# Editing a minibinder against a bacterial HU family DNA-binding protein

Target, HU family DNA-binding protein: MNKAELVAAVAQKAGISKAVAEKALKGVVDAISEALARGESVSLVGFGSFSVQQRAARKGRNPRTGARITIPARKVPKFSPGKTLKDLVAGQKKAVPKKGGATKKGKK

Starting binder and first template: SNYSEEVAKIYEEYVQELEELKKKYGKNNPILEAILQLFMAFIMEVMEKYKDNPEKMKLFAEFFRQIVDTLKDLLNQ

Predicted structure:
């Protein structure tokens, strides 16, 4: 599946035109990236969260002089997959239904 | 070589890694294929958006490394 096919799938699922679906896809990406650039988080329940984690300040050394320095705290973006995404991936690897799919009501 | 070119090359490598996952795991799973394509598009949009901001390009490169590794771990378990 390429980008054009993804846009078509979104359009079909949402009942909207491909042009509207393409704008929506770009808008989602832009909104998430802008939020992360501001240090904000985005949570998509079931899919995952895009967050910014705080790395604590810590002690270090200047490698040039050996002097003790404080390495400042910083913010690091992170994606954490949600349960639905994890289940989708796990289902893809091992949850293929048995042949027939029937319960034990009778033999083939 | 130019710092911006070096970071852009890293983004292209991430897209290539996701393309390989899509080839390996995405056949016969159109939802997974769509998710991988979404992340590839995300990487490319961020690269274009912040191409003139080396600090943000570096920040998001670390972020995308973590995303690619996370998806590999989910698919390879």
């Amino acid at each position: 599946m390429n980008k054009a096919e993804l846009v078509a799938a979104v359009a079909q699922k949402a009942g909207i035109s491909k042009a509207v679906a393409e704008k929506a896809l770009k808008g989602v990406v832009d909104a998430i990236s802008e939020a992360l650039a501001r240090g904000e988080s985005v949570s998509l329940v079931g899919f995952g969260s895009f967050s910014v984690q705080q790395r604590a300040a810590r002690k270090g050394r200047n490698p040039r002089t050996g002097a003790r320095i404080t390495i400042p705290a910083r913010k690091v973006p992170k994606f954490s997959p949600g349960k639905t995404l994890k289940d989708l991936v796990a289902g893809q690897k091992k949850a293929v239904p048995k042949k027939g799919g029937a319960t034990k009501k009778g033999k083939k | 070589s130019n710092y911006s070119e070096e970071v852009a090359k890293i983004y292209e490598e991430y897209v290539q890694e996701l393309e390989e996952l899509k080839k390996k795991y995405g056949k016969n799973n159109p939802i997974l294929e769509a998710i991988l394509q979404l992340f590839m598009a995300f990487i490319m949009e961020v690269m274009e958006k912040y191409k003139d901001n080396p600090e943000k390009m570096k920040l998001f490169a670390e972020f995308f490394r973590q995303i690619v590794d996370t998806l590999k771990d989910l698919l390879n378990q």

Nothing here was measured: every structure and outcome is a computed prediction.

Variant 1. What happens with A34M and A41F, both in binder helix 2? Result: The variant scores far above the start and becomes the template. A41 has no lasting target contact, whereas F41 lies against target L25, V29, K3 and K26. M34 keeps the alanine's contact with target M1 and also reaches L6 and K13. Both larger side chains probably bury surface that alanine leaves uncovered, though their separate shares are unknown.

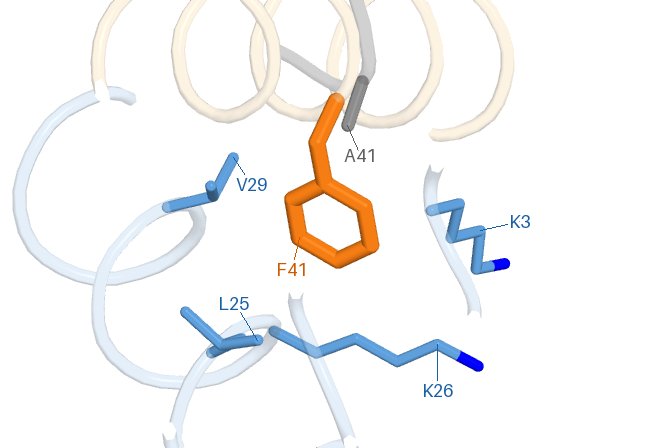
A41F beside target K3, L25, K26 and V29, with the old side chain gray, the new one orange and target residues blue. Each close-up shows one of several predicted models, with close polar atoms joined by dashes; the discussion ignores those that don't recur across predictions.

Variant 2. How do I31V, L32K and V46I in helix 2 fare together? Result: They are superior by the score, and all three enter the template. V46 only grazes target V29 and S33, while the longer I46 rests against both. V31 still meets target L88, and position 32 shifts from target Q92 to V89. Binder L38 gains target F47, and binder L74 gains L85 and K86. A snugger nonpolar fit may outweigh the hydrogen bonds lost between binder Y25 and N29 and target Q92.

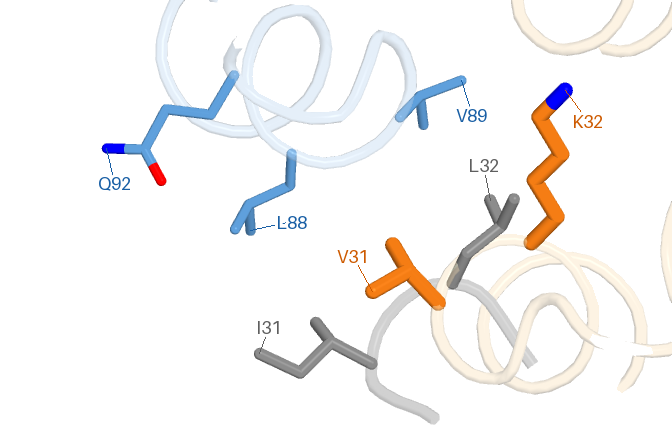
I31V and L32K with target L88, V89 and Q92.

Variant 3. What follows from L59R and L74G in helix 3? Result: The pair scores far below the template, and the model cannot place the binder reliably. In the template, L59 touches target P77, and L74 covers P81, L85, K86 and V89. Glycine removes that cover and tends to weaken helices, while arginine brings a positive charge near a basic stretch of the target. Either could be responsible.

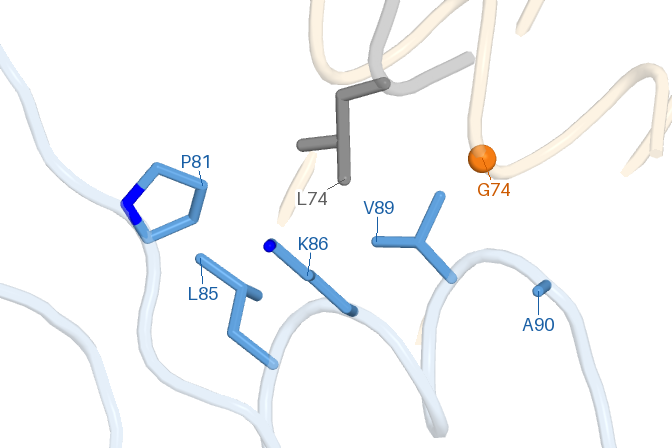
L74G with target P81, L85, K86, V89 and A90.

Variant 4. Where do E33D in helix 2 and L59Y in helix 3 leave the design? Result: It scores above the template and replaces it. Like the glutamate, D33 touches target M1 and hydrogen-bonds to its backbone. Y59 retains the leucine's contact with target P77, adds L36, A37 and K75, and hydrogen-bonds to the L36 backbone. A ring tipped with a hydroxyl seems to suit this site and is the likelier contributor, although it is not tested alone.

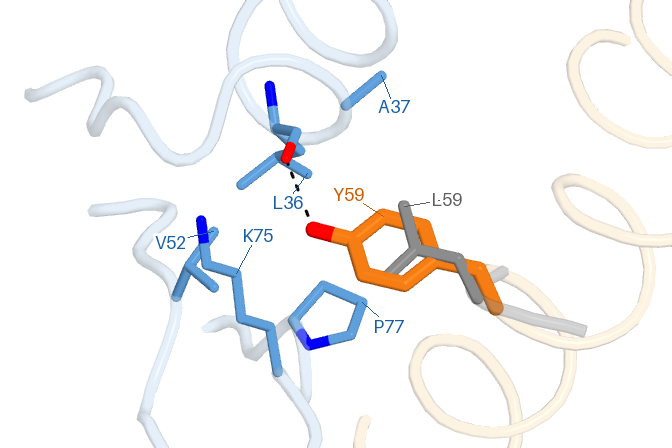
L59Y with target L36, A37, V52, K75 and P77.

Variant 5. What is the effect of L21M in helix 1 with I35T in helix 2? Result: The score is about level, and the template stays. Neither residue at position 21 holds a target contact. I35 rests on target L85, whereas the smaller, more polar T35 only brushes L85 and V89. This contact appears to be one the interface can loosen.

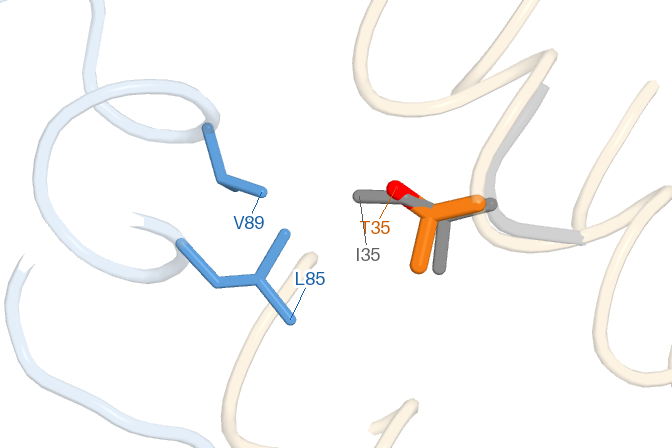
I35T with target L85 and V89.

Variant 6. How does the binder respond to F39Y in helix 2 and F63L in helix 3? Result: This variant is far inferior by the score. F39 sits against target F47, F50 and F79. Y39 loses F50, while gaining L85 and a hydrogen bond to the F47 backbone. L63 keeps target F50 and P77 and gains F79, but gives up L36 and K78. A polar hydroxyl and a missing ring may both disturb this aromatic cluster.

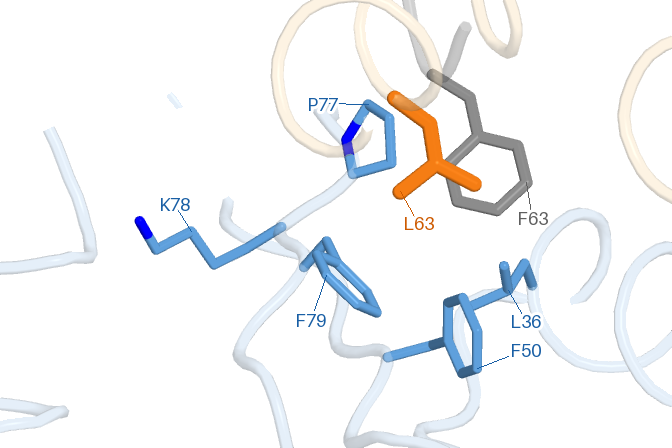
F63L with target L36, F50, P77, K78 and F79.

Variant 7. What comes of K22P in helix 1 and D33W in helix 2? Result: The variant falls below the template in score. K22 and D33 each hydrogen-bond to the backbone of target M1, and both bonds disappear. P22 has no persistent contact, W33 leans on target M1 and E5, and binder M34 loses M1. The bulky ring apparently cannot replace these polar links, and proline may also distort the helix.

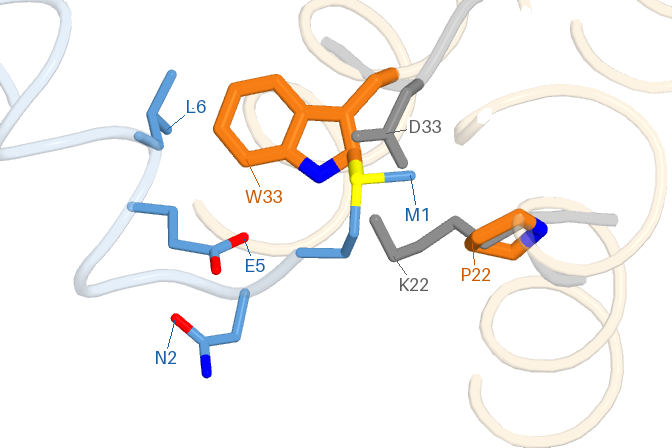
D33W and K22P with target M1, N2, E5 and L6.

Variant 8. How do K32M, D33V and I35Y in helix 2 compare with the template? Result: Together they are inferior by the score. Position 32 moves from target V89 to L85 and L88, and Y35 adds F47 and L88 to the isoleucine's contact with L85. However, V33 touches target M1 without the backbone hydrogen bond, and binder F39 loses target F50. The added nonpolar contact may not make up for those losses.

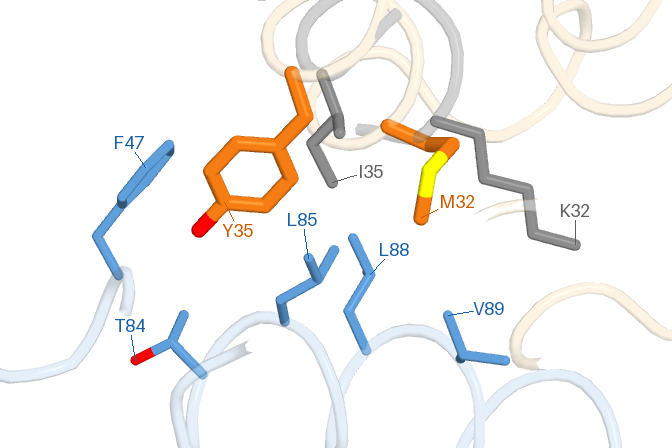
I35Y and K32M with target F47, T84, L85, L88 and V89.

Variant 9. What do I46K in helix 2 and K56L in helix 3 do? Result: They score on a par with the template, which is retained. K46 preserves the isoleucine's contacts with target V29 and S33, adding a salt bridge to D30 and a hydrogen bond to S33. L56 largely withdraws from target A37, which K56 touches, and binder F42 loses target F50. Gains and losses may cancel.

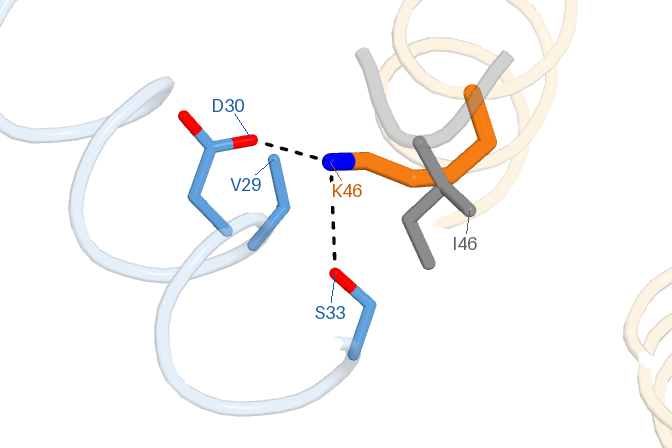
I46K with target V29, D30 and S33.

Variant 10. What is the outcome of E45Y in helix 2 with F60L in helix 3? Result: The design scores well below the template, a large drop. Y45 keeps the glutamate's contacts with target K26 and V29 and adds a hydrogen bond to D30. L60, though, loses the phenylalanine's hold on target S33 and L36. Binder I46, K49 and K56 also lose contacts along that target helix, suggesting that the F60 ring helps seat the region.

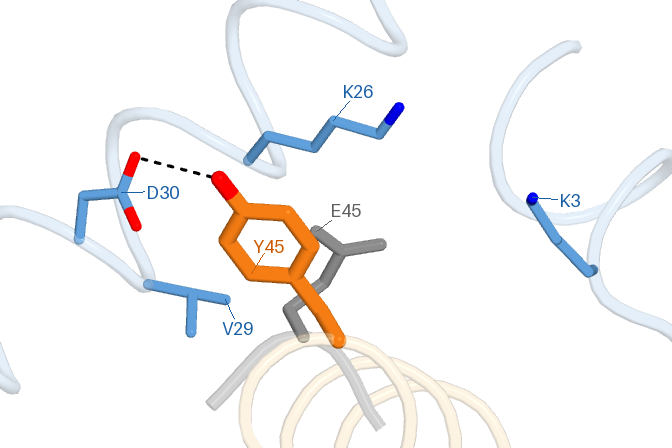
E45Y with target K3, K26, V29 and D30.

Variant 11. What happens when L38K and Y50V in helix 2 join F60Y in helix 3? Result: The combination is inferior by a wide margin in score, with no dependable binding arrangement predicted. In the template, L38 meets target F47, F60 meets S33 and L36, and Y50 skims S33, E34 and A37. Burying a charge at 38 or a hydroxyl at 60 could be costly, but no single edit can be blamed.

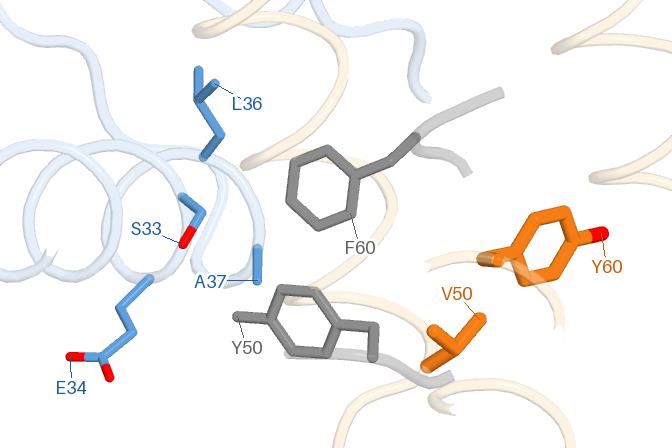
F60Y and Y50V, laid onto the template's pose, with target S33, E34, L36 and A37.

Variant 12. How do F39W and F42Q in helix 2 perform? Result: The score lands far below the template's, and the binder's placement becomes uncertain. In the template, F39 faces the target's phenylalanine cluster, and F42 lies against target V29, I32 and F50. Tryptophan may be too large for the first site, and glutamine too polar for the second.

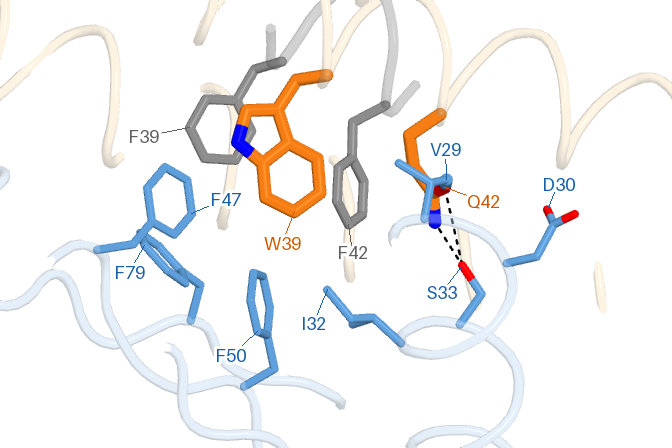
F39W and F42Q with target V29, I32, F47, F50 and F79.

Variant 13. What about N29F in a loop, F39Y in helix 2 and K56R in helix 3? Result: By the score, this variant is inferior. N29 hardly reaches target V89, whereas F29 meets Q92 and K93. R56 keeps the lysine's contact with target A37. Y39 retains target F47 and F79 but loses F50, as in variant 6. That repetition suggests the hydroxyl fits poorly, although both variants carry other edits.

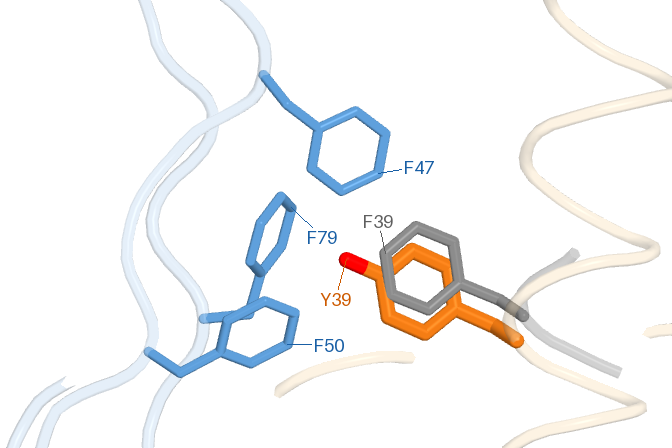
F39Y with target F47, F50 and F79.

Variant 14. What do K22I in helix 1 and Y50L in helix 2 bring? Result: They score below the template. I22 cannot form the lysine's hydrogen bond to the target M1 backbone, and L50 loses the tyrosine's light touch on target S33, E34 and A37. Binder Q37 gains a bond to the M1 backbone but leaves target L6, while binder K56 leaves A37. Both edges of the interface may be loosening.

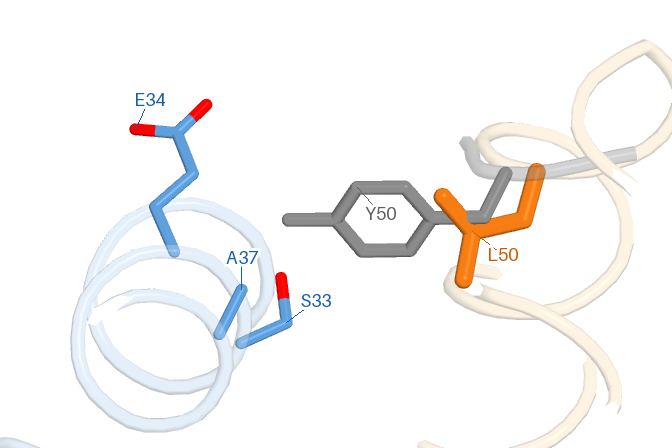
Y50L with target S33, E34 and A37.

Variant 15. How does the design fare with F41L in helix 2 and F63N in helix 3? Result: It is greatly inferior by the score, and no trustworthy complex emerges. In the template, F41 spans target K3, L6, L25, K26 and V29, while F63 nestles among L36, F50, P77 and K78. Leucine is smaller but still nonpolar, whereas asparagine is both smaller and polar, making F63N the likelier problem.

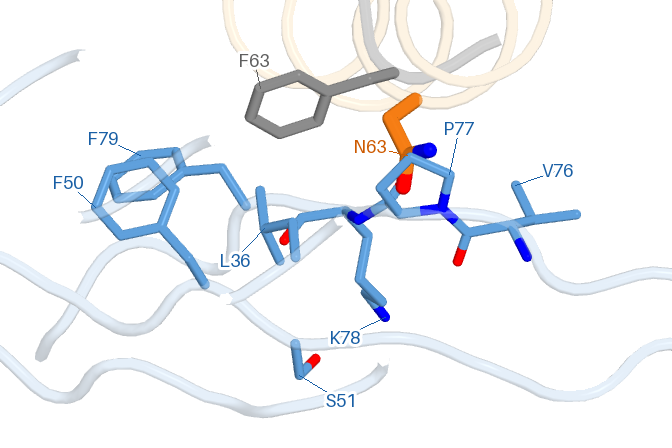
F63N, laid onto the template's pose, with target L36, F50, P77, K78 and F79.

Variant 16. What results from F41L and F42M in helix 2 plus E62L in helix 3? Result: The score is essentially unchanged, so the template stands. L41 keeps only target K3 and L25, and M42 keeps V29 and F50 but loses I32. L62 gives up target V76 and the salt bridge to R74, while binder E45 gains a bridge to target K3. The contacts do not readily explain why so much loss is tolerated. Still, the tolerance of F41L here further implicates F63N in variant 15.

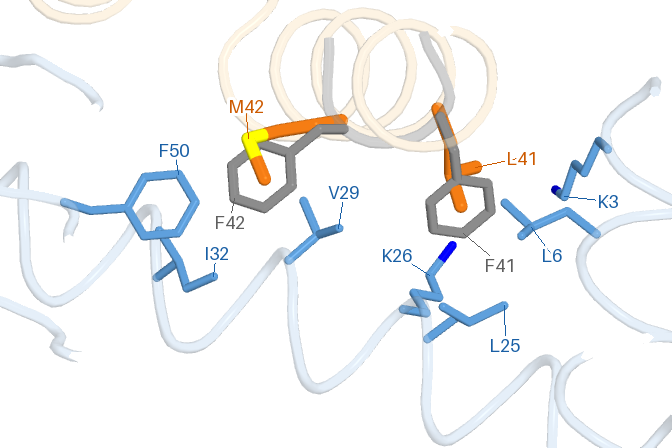
F41L and F42M with target K3, L6, L25, K26, V29, I32 and F50.

Variant 17. What is the effect of K22R in helix 1 and L38A in helix 2? Result: The pair scores below the template. R22 only grazes target M1, without the lysine's backbone hydrogen bond. A38 no longer reaches target F47 and merely brushes L6. A lost polar link and a gap beside the aromatic cluster could each contribute.

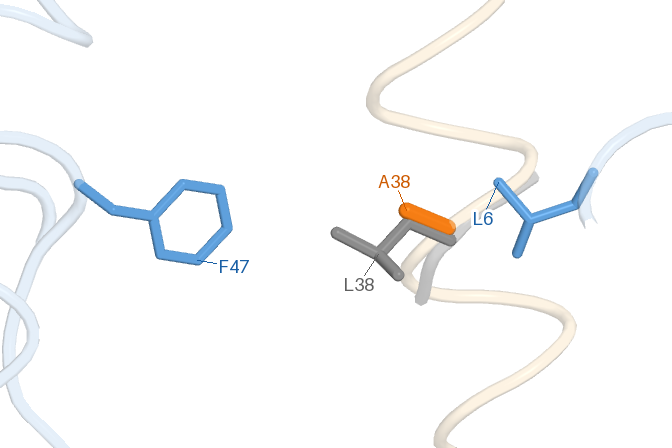
L38A with target L6 and F47.

The best design overall is variant 4, which carries I31V, L32K, E33D, A34M, A41F, V46I and L59Y. It scores far above the start, and its interface is predicted with confidence.

Final binder: SNYSEEVAKIYEEYVQELEELKKKYGKNNPVKDMILQLFMFFIMEIMEKYKDNPEKMKYFAEFFRQIVDTLKDLLNQ

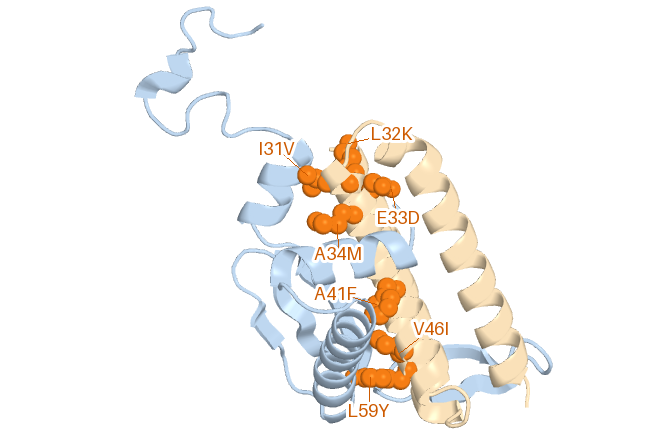
The final complex, with the target pale blue, the binder pale orange and side chains that differ from the start as orange spheres.

What does this target want from a binder? Because edits are always combined, each preference is an inference. The predictions favor a nonpolar core over target V29, I32, L36, F47, F50 and F79, with phenylalanines at binder 39, 60 and 63 and leucine at 38. Binder 41 and 42 suit large nonpolar side chains, with leucine and methionine tolerated in one combination. Around this core, the predictions favor M34 near target M1, I46 against target V29 and S33, Y59 bonding to the target L36 backbone, and L74 covering target P81 and V89.

At the edge, they favor keeping binder K22 and D33, which hydrogen-bond to the target M1 backbone. Binder 35, 46, 56 and 62 accept some substitutions with little net change. The things to avoid are polar or charged groups in the core, tryptophan at 39, smaller side chains at 38, 60, 63 or 74, and extra peripheral contacts that come at the expense of central ones.